Student: One glutamate stands out among the largely hydrophobic side chains of this site, on an EthD domain-containing protein from Bacillales. What surrounds it?

Target sequence: MAKLIVIYEKPKDVEGFEKHYFGIHMPLARKFPKLTGASALRVVSAQNTDREPYLVVEAEFGSADDLRAALASAEGQAVTEDVANLIPFLHRPPVILIAE

Starting minibinder: SSAEDILRIILEQFARAIARLLRRILRRRGASREFRRRARRAVRRIFRRAFRFGGEDAFRILFAVRRAIRRNSGNPETILRLLEEIERRLQQ

In silico complex, binder last:
């Protein structure tokens, strides 16, 4: 089992971010090949961090090899390319975690 | 490592997206083929150098590059100057 975890800080334009993320970005991410689970969790409390986390997104795969293949696929390229459309709403890049 | 390989793929895909954005903007502004080639080469070099700094710093650099391209989309010469300046600052 492997997870791609992305932590977005509170956007400078929350409404714009949510419209694009849930209307466009998340539908693209649902198309990852071999995706076994996905979630988007709004952060309600955080401790010991200065990044002000806002949204935690998880994409789960059966293995690290499946995750790697998903990111390298045409669908993965579309998700990564769409990050450019989220950048205008963000102060800085999200935290990206690979977990097994 | 497996994790480093996955992060490299993410960085590479992001850099490719920036290169496509740049090509579209420069074509729209009528930049010559040689000018566009020079700009693409600068982006490639920035990506390679950014990767050497590690994941978080590499993403910060690429976000800054994308922002610079978008903010200056009306001025190809300004874009190229900024890209070459970023490239130069990454030399150590």

Tutor: That is the target's E81, on a helix with T80, V83, A84 and I87. Nearby lie its helical L67, R68 and L71, a loop containing P93, and a strand bearing I96 and I98. The binder meets them with helices 1 and 3. All the structures and outcomes here come from computer models, without experimental testing.

Student: Each trial mutates the best binder so far, our baseline. What does R20K do, given that R20 forms a salt bridge with the target's E81?

Tutor: Predicted affinity is about the same, so the baseline stays. Lysine keeps the positive charge and the bridge.

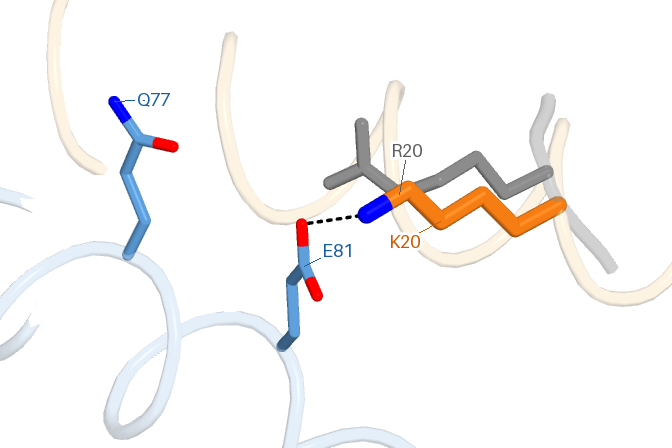
R20K near the target's Q77 and E81, with the old side chain gray, the new one orange and target residues blue. Throughout, dashed lines are the polar contacts of just the one model drawn; only those that persist from model to model count as bonds in the text.

Student: And R70A? This helix 3 arginine has no lasting hold on the target.

Tutor: It is predicted to stabilize the complex and becomes the baseline. Alanine makes no contact either, but the binder's F63 and R66 pick up the target's H91 and I87, while other contacts fade. Any benefit seems indirect.

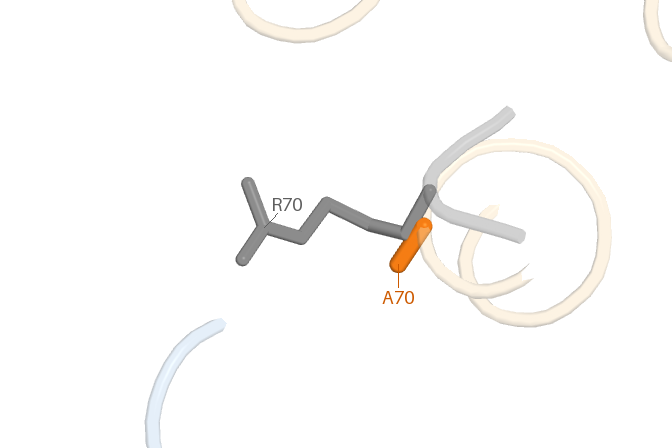
R70A, with no target residue close enough to draw.

Student: What about R20Y, at the position bridging to the target's E81?

Tutor: It comes out level in the prediction and is not kept. Tyrosine loses touch with the target, so that bridge appears dispensable.

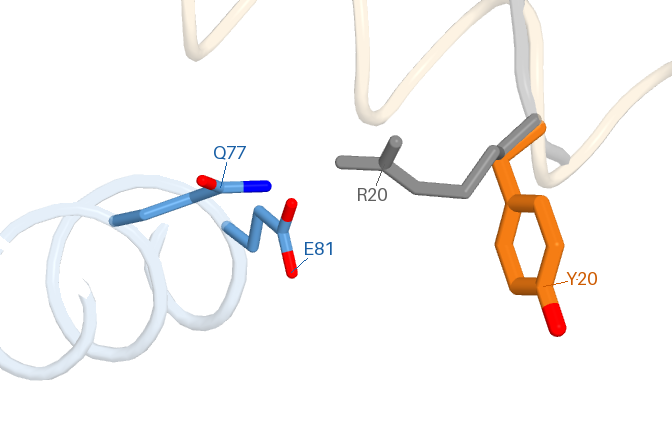
R20Y near the target's Q77 and E81.

Student: Next is A3I+Q13E+E56R. On the target, A3 touches I98 and E56 grazes R51, while Q13 lies against Q77 and hydrogen-bonds to T80 and the L71 backbone.

Tutor: The combination scores below the baseline. I3 still touches I98, R56 is out of contact, and E13 loses the hydrogen bonds. Glutamate cannot donate them as glutamine can, though any of these mutations could be responsible.

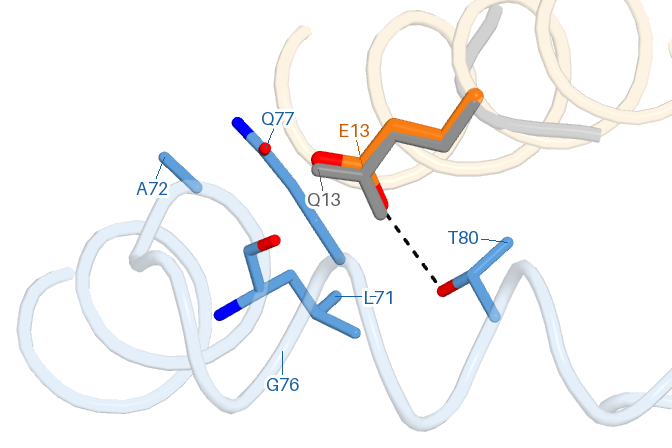
Q13E among the target's L71, Q77 and T80.

Student: I10 on helix 1 rests against the target's L71 and I96. How does I10W fare?

Tutor: Predicted affinity is lower. Tryptophan keeps I96 and reaches the target's L4 but gives up L71. The ring is probably a poor shape for this hydrophobic recess.

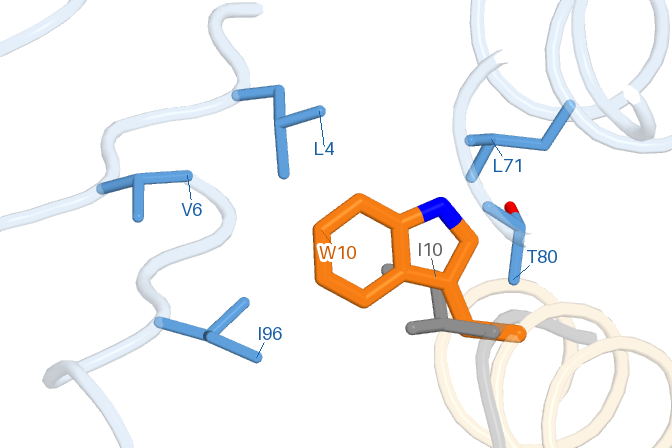
I10W among the target's L4, L71 and I96.

Student: Then I6F+F63R+R67H? I6 contacts the target's L67, R68, L71 and I98, and F63 covers its I87 and L90 through P93. R67 hydrogen-bonds to that L90 backbone, near the target's like-charged K12.

Tutor: Together they are predicted to destabilize the complex. F6 adds the target's A64, but R63 only skims I87 and P93, and H67 detaches. Losing the aromatic cover over the loop is a plausible, unisolated cause.

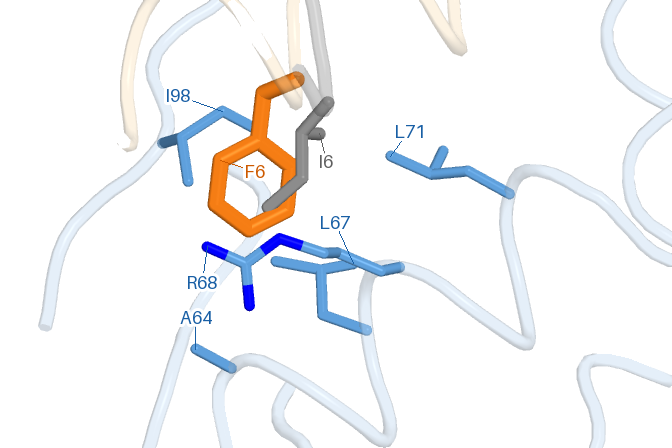
I6F beside the target's A64, L67, R68, L71 and I98.

Student: What of Q13D+F59I+R67S? Q13 and R67 have the hydrogen bonds we discussed, and F59 leans on the target's I96.

Tutor: This set comes out behind in the prediction. I59 retains I96, but D13 and S67 forfeit those bonds. The binder's R60 also approaches the target's R51 and R92, so repulsion may contribute.

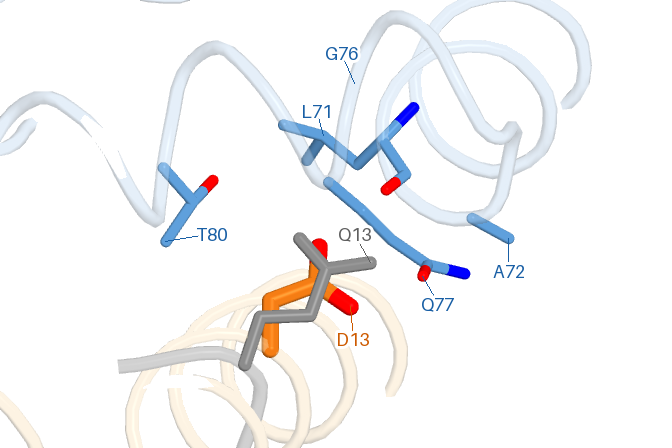
Q13D among the target's L71, Q77 and T80.

Student: How about Q13G alone, replacing the side chain that bonds to the target's L71 and T80?

Tutor: It is computed to be favorable, and we carry it forward. Glycine just brushes the target's T80 and E81, while the binder's R16 gains a salt bridge to E81. Perhaps room for the helices to settle together is worth more than the hydrogen bonds. The acidic replacements lost those bonds while still taking up space.

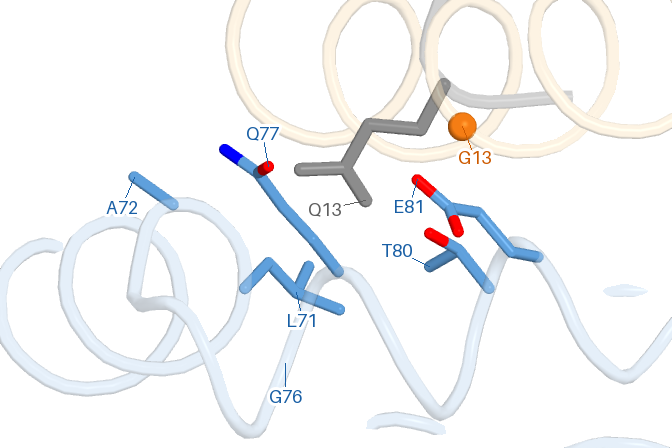
Q13G facing the target's L71, Q77, T80 and E81.

Student: A3 now only grazes the target's I98. What happens with A3E?

Tutor: Predicted affinity hardly moves, and the baseline stands. Glutamate grazes I98 too, suggesting a tolerant edge position.

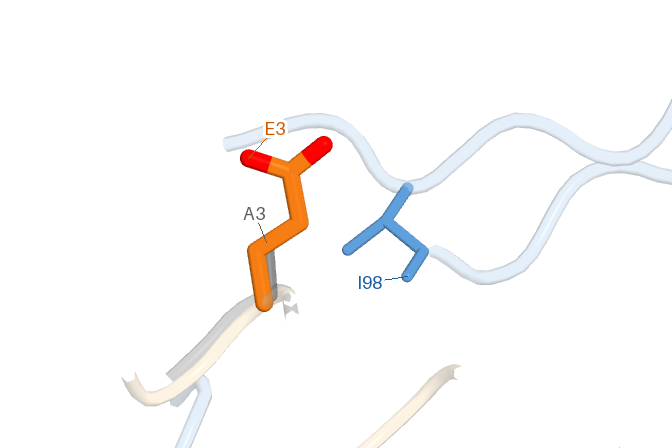
A3E near the target's I98.

Student: And S2N, where serine lightly touches the target's A64 and D65?

Tutor: It scores alongside the baseline and is left aside. Asparagine sits more firmly against A64, with no evident gain.

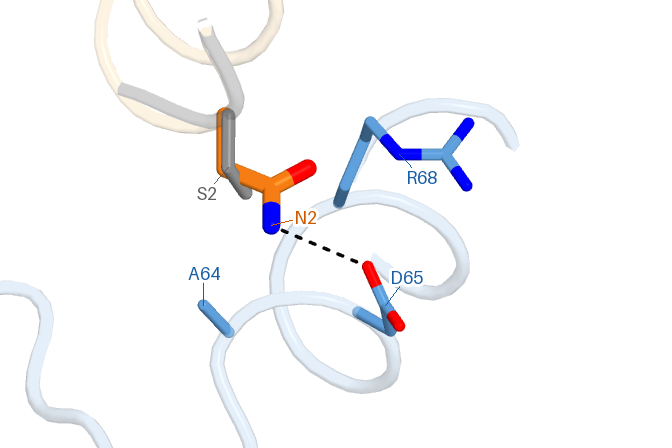
S2N near the target's A64, D65 and R68.

Student: Consider I6L+G13N+F59Y. On the target, I6 spans L67, R68, L71 and I98, G13 skims T80 and E81, and F59 meets P93, P94 and I96.

Tutor: Predicted affinity is much lower. L6 keeps its partners, Y59 loses P94, and N13 restores the hydrogen bonds to L71 and T80. Refilling position 13 may hold the helices apart, but the effects cannot be separated.

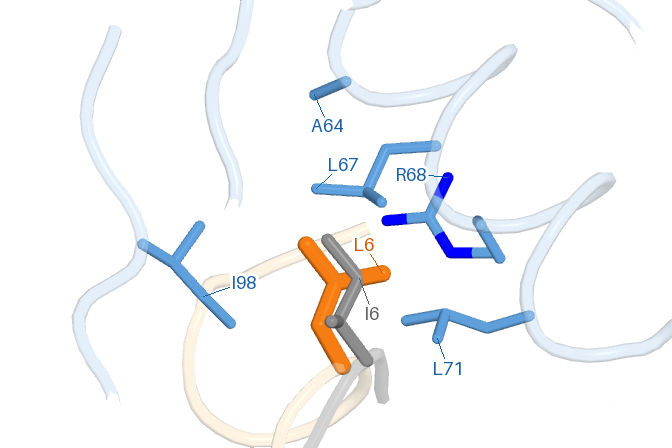
I6L beside the target's L67, R68, L71 and I98.

Student: I10 currently sits against the target's L71 and T80. What does I10R give?

Tutor: It is predicted to destabilize the complex strongly. Arginine retains both and reaches the target's L4 and I96, but probably buries an unpaired charge. Like tryptophan, it is also larger than isoleucine.

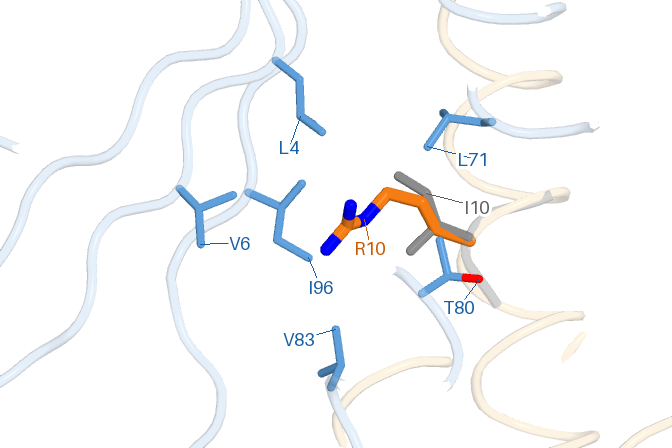
I10R among the target's L4, L71, T80 and I96.

Student: What about A17G? That alanine on helix 1 presses against the target's E81.

Tutor: It comes out far ahead in the prediction and is the new baseline. Glycine only brushes the target's E81 and A84, and a backbone-to-backbone hydrogen bond appears between binder F14 and target T80. Glycine usually costs helix stability, but G13 and G17, a turn apart, likely form a flat face that allows a close approach.

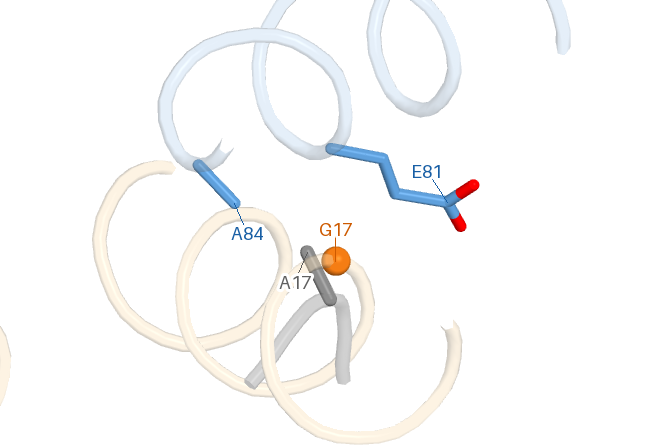
A17G facing the target's E81 and A84.

Student: Now I6W+I18L+F63D. I6 has its usual partners around the target's L71, I18 grazes its A84, and F63 covers its I87 and neighboring loop.

Tutor: The result scores far below the baseline. W6 and L18 keep similar contacts, while D63 lets go of most of the loop. A small charged group seems ill suited there, although the bulky tryptophan could share the blame.

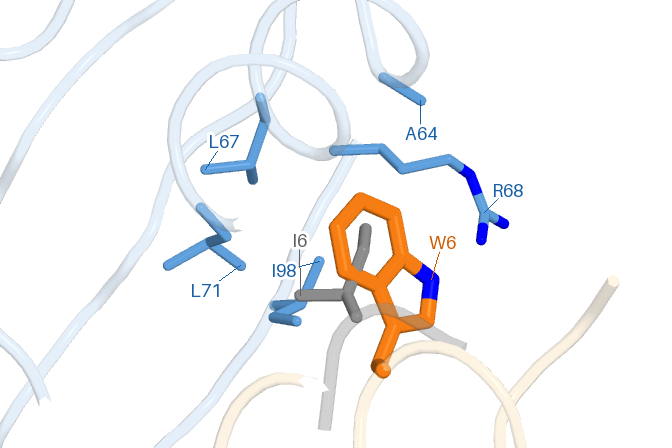
I6W beside the target's L67, R68, L71 and I98.

Student: R16 lies along the target's Q77 and forms a salt bridge with E81. What follows from R16L?

Tutor: The mutation is computed to be neutral and is not adopted. Leucine touches both residues without the charge, so this bridge also looks optional.

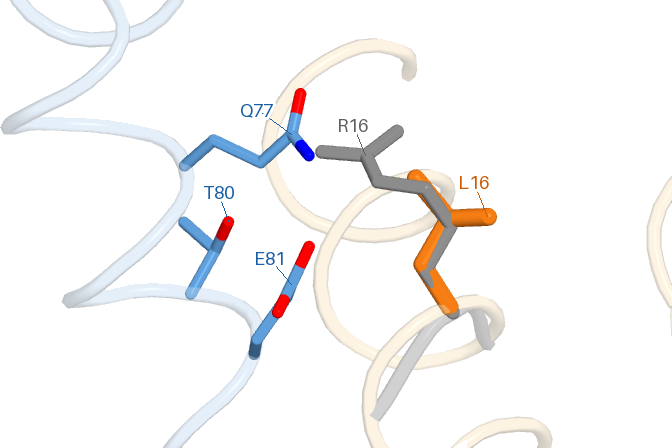
R16L near the target's Q77, T80 and E81.

Student: And I6S by itself, where isoleucine contacts the target's L67, R68, L71 and I98?

Tutor: Predicted affinity is essentially unchanged, so I6 stays. Serine makes only faint contact, but the binder's S2 gains hydrogen bonds to the target's D65 and A64 backbone, which may compensate.

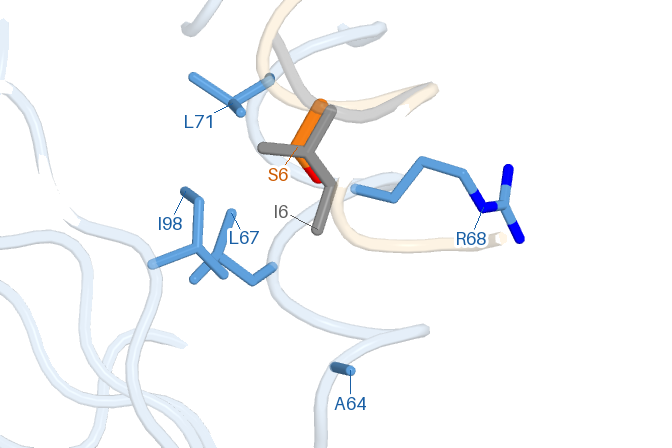
I6S beside the target's L67, R68, L71 and I98.

Student: How does D5Q+I10S+G13K do? On the target, D5 grazes R68, I10 rests on L71 and T80, and G13 skims T80 and E81.

Tutor: It is computed to be highly unfavorable, and the binder sits differently. Q5 loses contact, S10 moves to the target's V83, and K13 to its A84. Shrinking a hydrophobic anchor while crowding the flat face could explain the shift, though neither is isolated.

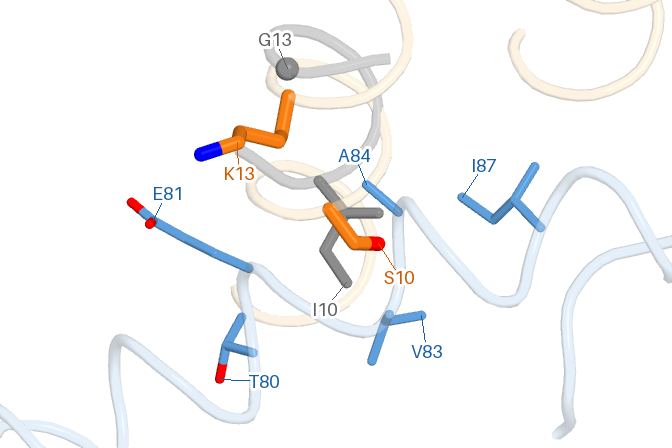
I10S+G13K near the target's T80, V83 and A84, with the old binder laid onto the new pose.

Student: G17 lightly touches the target's E81 and A84. What about G17K?

Tutor: That falls far behind in the prediction. Lysine lies against both without forming a salt bridge, and binder F14 loses its backbone bond to target T80. Since even alanine trails glycine, space probably matters most here.

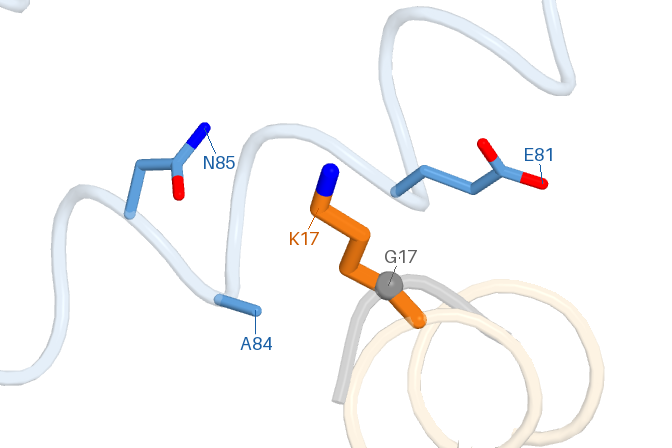
G17K near the target's E81, A84 and N85.

Student: Take D5E+F14I+L82E. D5 grazes the target's R68, and F14 contacts its V83, A84 and I87 besides bonding to T80. L82, on binder helix 4, is away from the target.

Tutor: These are predicted to stabilize the complex and are kept. E5 rests against R68, E82 stays clear, and I14 retains only V83, without the backbone bond. The binder's L7, R66 and A70 gain the target's I98, A84 and P88, respectively. The contacts don't reveal which mutation helps.

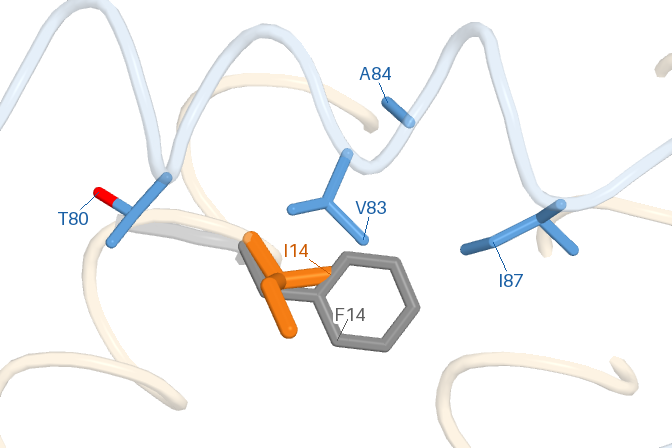
F14I among the target's T80, V83, A84 and I87.

Student: Which design is best overall?

Tutor: That one, carrying D5E+Q13G+F14I+A17G+R70A+L82E. It scores far above the start, with a confidently modelled interface.

Final minibinder: SSAEEILRIILEGIARGIARLLRRILRRRGASREFRRRARRAVRRIFRRAFRFGGEDAFRILFAVRRAIARNSGNPETILRELEEIERRLQQ

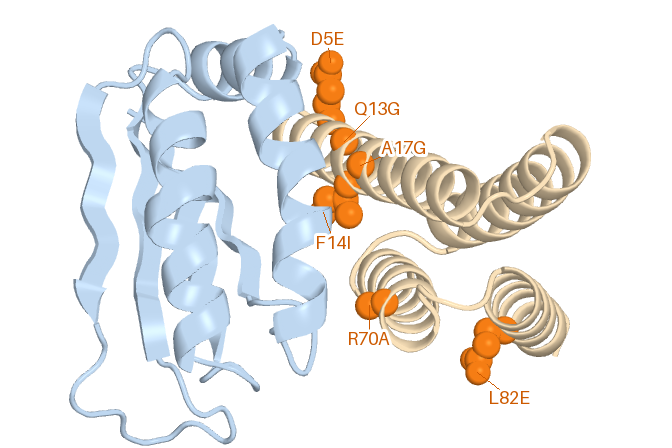
The final complex, with the target pale blue, the binder pale orange and side chains that differ from the start as orange spheres.

Student: So what does this target want from a binder?

Tutor: The predictions favor glycine at binder positions 13 and 17, facing the target's T80, E81 and A84, and a medium hydrophobic side chain such as isoleucine at 10, against its L71. Hydrophobic residues at 14 and 59 cover the target's V83 and I96, with phenylalanine at 63 over I87 and the loop, though evidence for those three comes only from combined mutations. Alanine is favored over arginine at 70. Positions 2, 3, 6, 16 and 20 tolerate the single substitutions tried, and neither salt bridge to the target's E81 appears essential alone. The predictions argue against bulk or charge at 10, side chains that crowd 13 or 17 and, more tentatively, charge at 63.